The target was a putative Se/S carrier protein-like domain-containing protein from the Terrabacteria group, possibly a single domain of it, with the sequence: MREKTLQCILSFHNTVDALQMEKLGKEKDLSGRLIPLPSVISAGCGLAWSTALENKESTLAACKEAGLEPSAVHEILF

The starting binder was a nanobody (VHH) with the sequence: QVQLQESGGGLVQPGGSLRLSCAASGFTVSDNTMSWVRQAPGEGREWVSTIEEDDGETYYADSVEGRFTIARDNVKNTLYLLMDSLKSDDTAVYYCARTQSYGGIFLILYWGQGTQVTVSS

This is the structural model for those sequences.
Amino acid sequence: MREKTLQCILSFHNTVDALQMEKLGKEKDLSGRLIPLPSVISAGCGLAWSTALENKESTLAACKEAGLEPSAVHEILF
Amino acid sequence: QVQLQESGGGLVQPGGSLRLSCAASGFTVSDNTMSWVRQAPGEGREWVSTIEEDDGETYYADSVEGRFTIARDNVKNTLYLLMDSLKSDDTAVYYCARTQSYGGIFLILYWGQGTQVTVSS
Repeated sequence: MREKTLQCILSFHNTVDALQMEKLGKEKDLSGRLIPLPSVISAGCGLAWSTALENKESTLAACKEAGLEPSAVHEILF
Repeated sequence: QVQLQESGGGLVQPGGSLRLSCAASGFTVSDNTMSWVRQAPGEGREWVSTIEEDDGETYYADSVEGRFTIARDNVKNTLYLLMDSLKSDDTAVYYCARTQSYGGIFLILYWGQGTQVTVSS
């Protein structure tokens, strides 16, 4: 695919946290979705949250408010 | 220490040309997949072009294909974006990025500081 978009990917320490992220996304109506962790990212469990890069700060703010800590935050061209 | 520093931006009239430079230190440009990304005022960041590590295969967003050329100079360890036939829609801050490629996905490892390109008559 020639056309690429910028995405913010949150990885998590474990599957419980990843599922909590999905629940948080529904509760707060956050833009994004749970995806299989992209292979280029070597850390975290096998699930990640993907959202457009411009949503990075609002997504991280929602996580902080809910006490949910991603293991890392990544930026990719997908 | 890895650093990327863009330069060459400026004010140019529609139809004009610019060459952006991205001087890299701390790694070898040709050993890495490198990308240009831009951000227009009030917009999200938009992918512009990528050059793959080693063999140097290039890719362009539809909006710039045929007008922009990504290139690298291994002696100067510098990435370039040659921009021709510039339009007002090309006005943006242009960032270079060091990326890691896997299966058509490019992980952004480092962003540059950005250089402003303004296309205005």

The site comprised target strand residues L6 and E75 to F78, the N-terminal loop around K4, and a second loop around V40. Binder CDR3 lay alongside the C-terminal strand, with F106 and I108 forming backbone hydrogen bonds to target L77 and E75, respectively. In the binder framework, V37 and W111 covered target L6, and W47 rested against target R2, E3, K4 and L77.

All structures and outcomes described here were computed, not measured. Residues are numbered sequentially along each chain, not by an antibody scheme. Every replacement was in the binder, and each mutant was built from, and compared with, the best design so far.

The first mutant, F106->L, altered a CDR3 residue whose ring lay against target K4 and L77. It was predicted to be strongly deleterious, and no reliable complex emerged. Leucine is hydrophobic but lacks the broad, flat face of phenylalanine, so it may have covered these two side chains poorly.

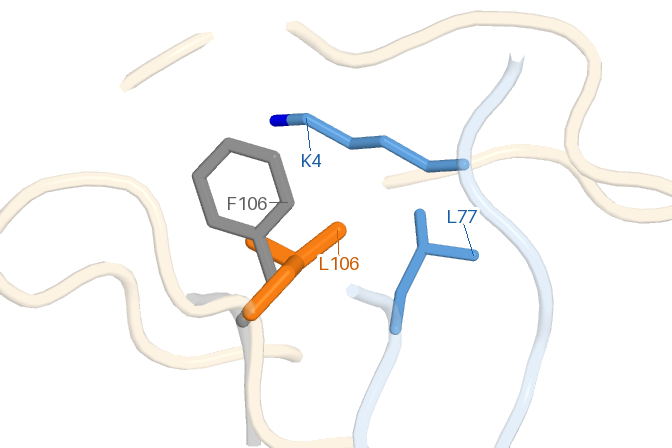
F106->L is shown beside target K4 and L77, with the old side chain gray, the new one orange and target residues blue, as in all close-ups. The close-ups each come from a single predicted structure, whose polar contacts are dashed; only those that persist from model to model count as bonds in the text.

L107->V shortened the next CDR3 residue, which touched target V40 and I76. The predicted effect was severely deleterious. The binder could not be placed with confidence, perhaps because valine's shorter reach weakened the packing in this version of the loop.

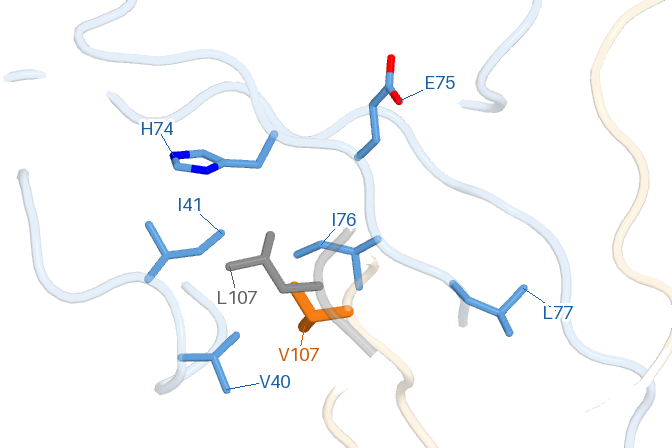
L107->V is shown with target V40, I41 and H74 to L77.

F106->I put a beta-branched side chain in place of the ring contacting target K4 and L77. This replacement was predicted to be highly deleterious and left the binding mode uncertain. Together with the leucine result, it suggested that hydrophobicity alone was insufficient here.

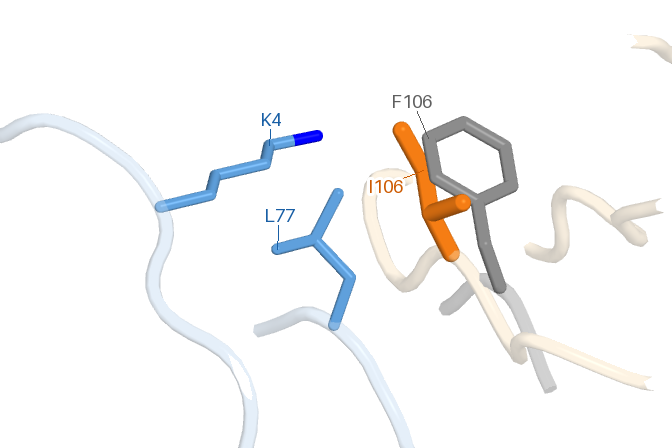
F106->I is shown with target K4 and L77.

F106->Y added a hydroxyl to the same ring over target K4 and L77. It was predicted to be beneficial and was carried forward. Tyrosine kept both packing contacts and the backbone hydrogen bond to target L77, consistent with a preference for an aromatic ring. A polar tip may suit the neighborhood of a lysine, but no new contact explained the gain.

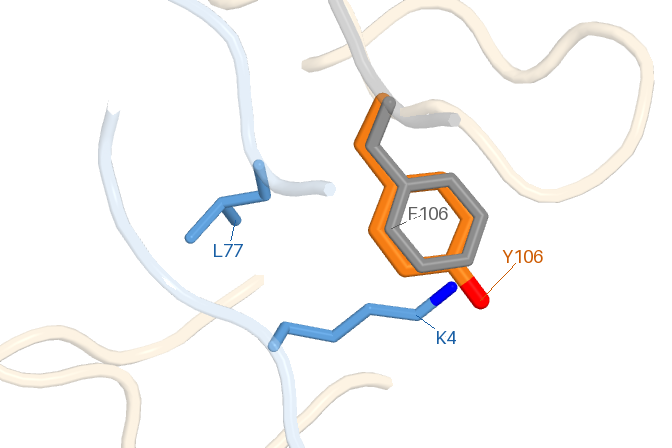
F106->Y is shown with target K4 and L77.

The next mutant combined I105->L, L107->Q and I108->Y in CDR3. In the best design so far, binder I105 touched target I76 and F78, binder L107 touched target V40, and binder I108 touched target L6, E75 and L77. A large deleterious effect was predicted, with no dependable structure for the complex. A polar amide beside nonpolar surface, or a bulky ring at position 108, could have been responsible, but the replacements were not tested separately.

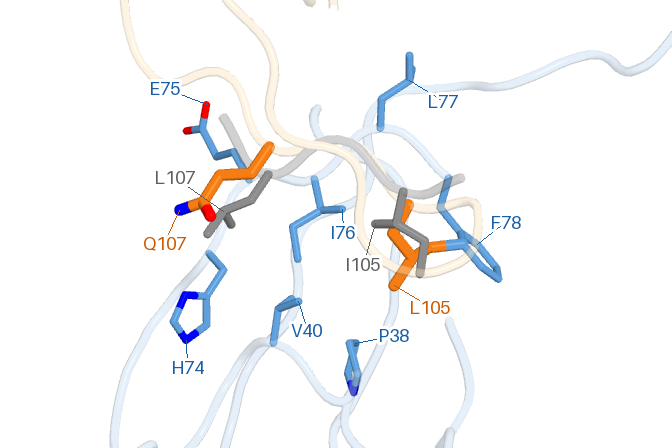
I105->L and L107->Q are shown with target P38, V40 and H74 to F78.

Y59->W, Y106->L and I108->P were made together. Binder Y59, in CDR2, had rested on target M1, while the other two residues paired with the target strand at L77 and E75. The combination was predicted to be strongly deleterious, and its docking was unresolved. Proline lacks the amide hydrogen used in strand pairing, and leucine again removed the ring at position 106, so either may have contributed.

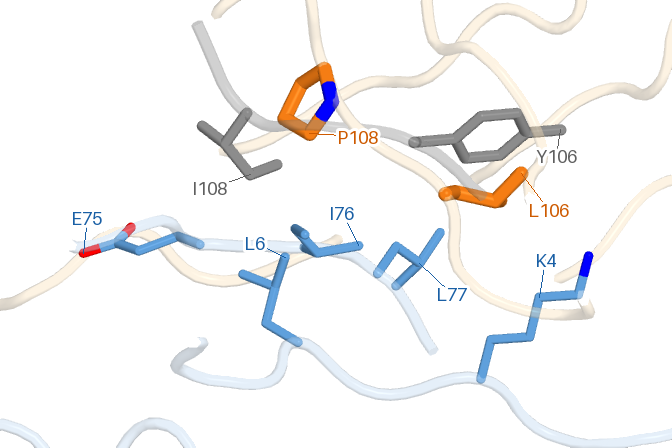
Y106->L and I108->P are shown with target K4, L6 and E75 to L77.

Another mutant carried Y59->V, G104->D and L107->V. The original residues had, respectively, touched target M1, made a backbone hydrogen bond to target K4 and packed against target V40. The prediction was deleterious. Binder D104 kept the hydrogen bond and gained a salt bridge to target R2, and V107 reached target V40 and I76, so valine could fit in this setting. However, binder V59 only grazed target R2, and binder V37 and Y102 lost their contacts with target L6 and S39. The lost packing may have outweighed the new charge pair.

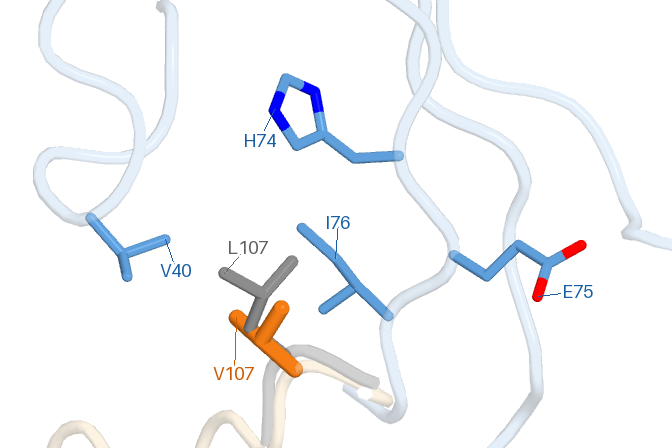
L107->V is shown with target V40 and H74 to I76.

Y102->L exchanged a CDR3 ring that lay on target S39 and V40. The change was predicted to be neutral and was not retained. Leucine still touched target V40, although it no longer packed on S39, and binder L107 lost its own contact with target V40. The ring at position 102 therefore seemed dispensable.

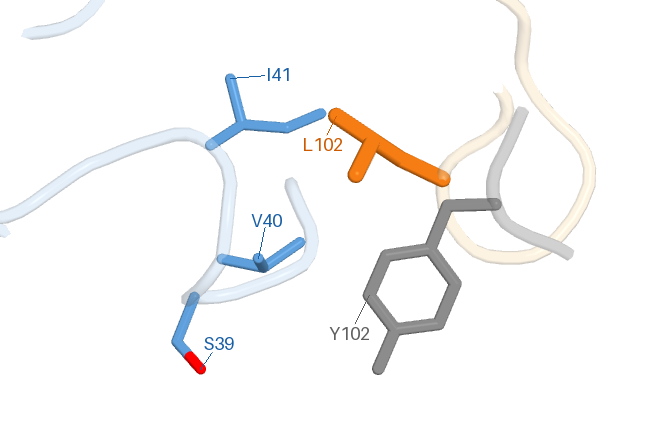
Y102->L is shown with target S39, V40 and I41.

Y106->K placed a flexible, charged side chain where the ring had covered target K4 and L77. It was predicted to be severely deleterious and yielded no trustworthy binding mode. Loss of the aromatic face was again the likely cause, possibly compounded by repulsion from target K4.

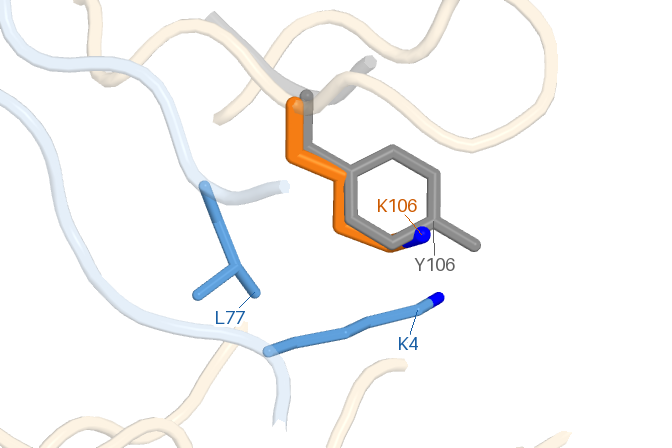
Y106->K is shown with target K4 and L77.

I105->M, L107->K and I108->Y jointly changed the residues that contacted target I76 and F78, target V40, and target L6, E75 and L77, respectively. The predicted outcome was highly deleterious, with the binder's position left in doubt. Like the earlier mutant at these positions, it paired a polar residue at 107 with tyrosine at 108, and either could have disturbed the largely hydrophobic packing.

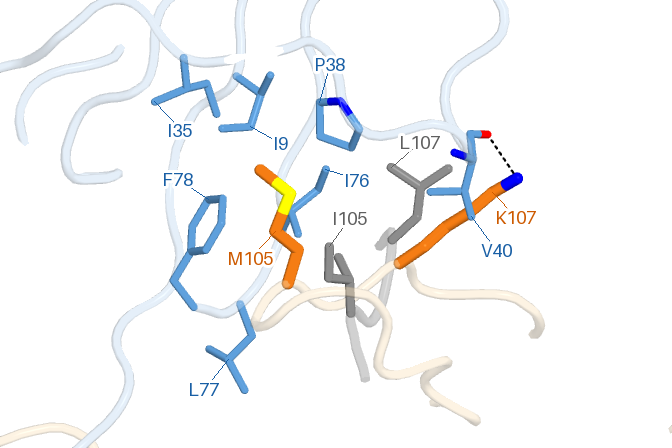
I105->M and L107->K are shown with target residues including P38, V40, I76 and F78.

Q100->R altered a CDR3 residue that only brushed target V40. A beneficial effect was predicted, and this mutant, carrying R100 and Y106, became the best design so far. Arginine also made only marginal contact with target V40, while binder W47 regained packing against target R2. Direct contacts did not explain the benefit, although a longer-range electrostatic effect was possible.

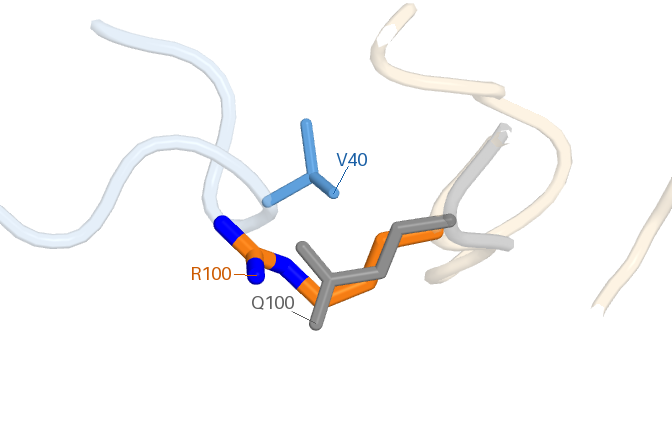
Q100->R is shown with target V40.

I105->M was then made alone, at a residue now touching target V40, I76 and F78. It was predicted to be deleterious. Methionine kept target I76 and F78 and traded V40 for P38. Binder R100 and L107 gained packing on target V40 and I76, respectively, but binder V37 lost target L6. The binder may have shifted at some cost, though these mixed changes gave no clear cause.

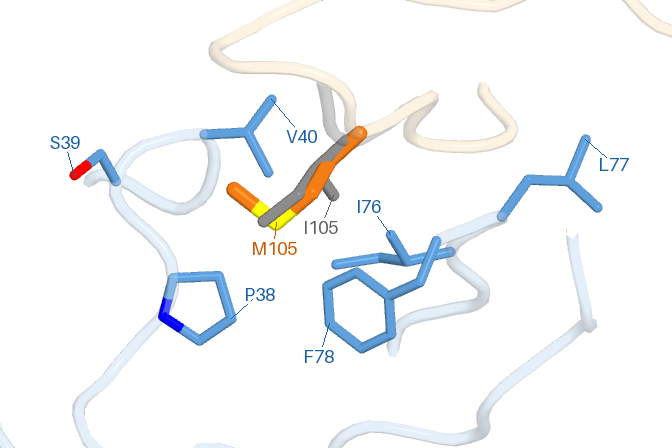
I105->M is shown with target P38 to V40 and I76 to F78.

I108->V trimmed one carbon from the side chain touching target L6, E75 and L77. The effect was predicted to be strongly deleterious. Valine kept its backbone hydrogen bond and packing with target E75 but reached neither leucine. Binder I105 also lost target V40, although binder R100 and L107 gained contacts. In this loop context, the extra carbon probably helped cover the target's two leucines.

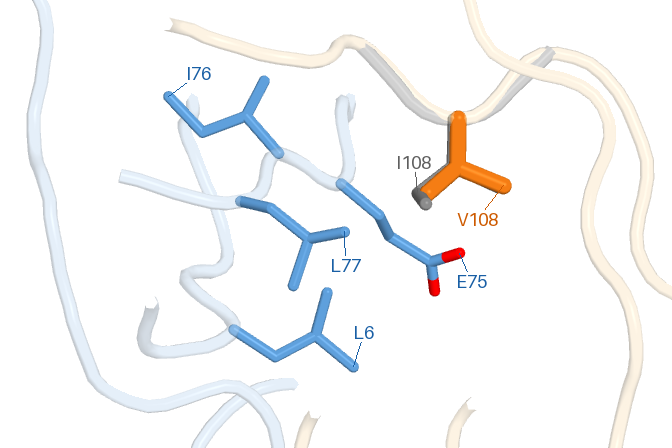
I108->V is shown with target L6 and E75 to L77.

R100->E, G104->E and I108->M came as a set. Binder R100 had grazed target V40, G104 had hydrogen-bonded to target K4, and I108 had packed against target L6, E75 and L77. The set was predicted to be severely deleterious and gave no reliable complex. The added negative charge, the loss of glycine's flexibility or the altered shape at position 108 might each have mattered.

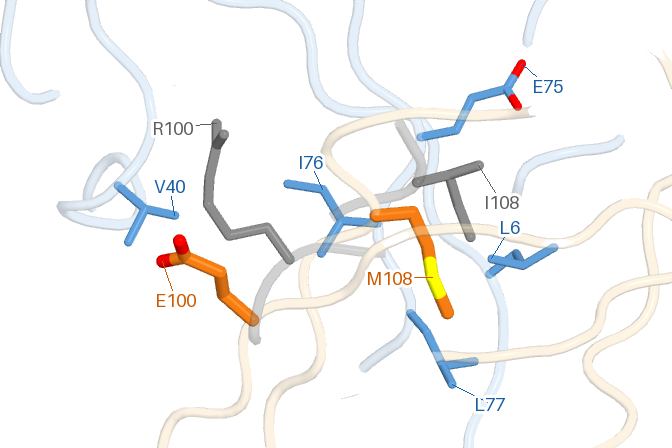
I108->M and R100->E are shown with target L6, V40 and E75 to L77.

R100->E alone reversed the charge of the residue skirting target V40. A strongly deleterious effect was predicted. Glutamate made no consistent target contact, and binder I105 and I108 lost their packing on target V40 and L77, respectively. The order of arginine, then glutamine, then glutamate suggested a preference for positive charge, although no salt bridge from this position was seen.

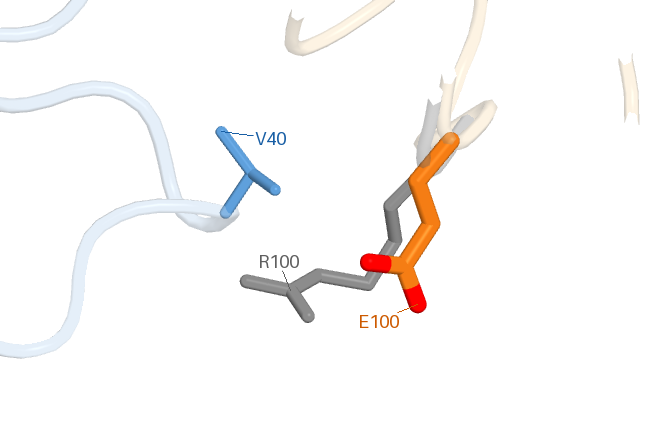
R100->E is shown with target V40.

Y102->G, I105->M and I108->V were combined. Binder Y102 had lain on target S39 and V40, I105 on target V40, I76 and F78, and I108 on target L6, E75 and L77. Together they were predicted to be beneficial, and all three were kept. Binder G102 only skimmed target S39 and V40, M105 touched target P38, I76 and F78, and V108 packed on target L77 while retaining its backbone bond to target E75.

The framework contacts changed as well. Binder R45 gained packing and a backbone hydrogen bond with target L6, binder V37 moved from target L6 to L77, and binder W47 and D62 lost packing on target E3. A smaller, more flexible residue at 102 may have let the binder reseat and accommodate two replacements that were individually deleterious. Glycine was never tested alone, however, so the credit belonged to the combination.

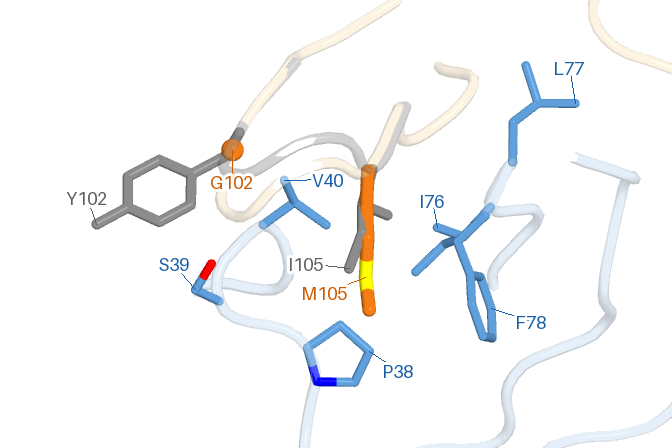
I105->M and Y102->G are shown with target P38 to V40 and I76 to F78.

The best design overall carried Q100->R, Y102->G, I105->M, F106->Y and I108->V. Relative to the start, this set was predicted to be highly beneficial, and the interface was modelled with confidence. Its sequence was: QVQLQESGGGLVQPGGSLRLSCAASGFTVSDNTMSWVRQAPGEGREWVSTIEEDDGETYYADSVEGRFTIARDNVKNTLYLLMDSLKSDDTAVYYCARTRSGGGMYLVLYWGQGTQVTVSS

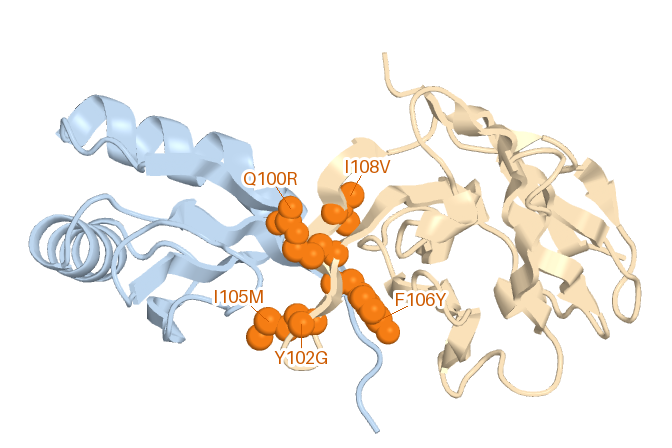
The final complex is shown with the target pale blue, the binder pale orange and side chains that differ from the start as orange spheres.

Overall, the predictions favored a binder whose CDR3 paired with target L77 and E75 through the backbones of positions 106 and 108. Binder position 106 called for an aromatic ring over target K4 and L77, preferably tyrosine. Aliphatic side chains were favored around it, with position 105 on target I76 and F78, leucine at 107 on target V40, H74 and I76, and position 108 on target L77. Isoleucine was preferred at 105 and 108 when either was changed alone, whereas methionine and valine were favored together with glycine at 102. Arginine was the best residue tried at 100 and ultimately hydrogen-bonded to the backbone of target V40. The binder framework completed the modelled interface, with R45 and W47 pairing with the backbones of target L6 and K4, and W111 contacting target L6 and E75.

The predictions disfavored nonaromatic residues at 106, glutamate at 100, and shortening 107 or 108 alone. They also disfavored combinations containing a polar residue at 107 or tyrosine, proline or methionine at 108, although those replacements were never isolated.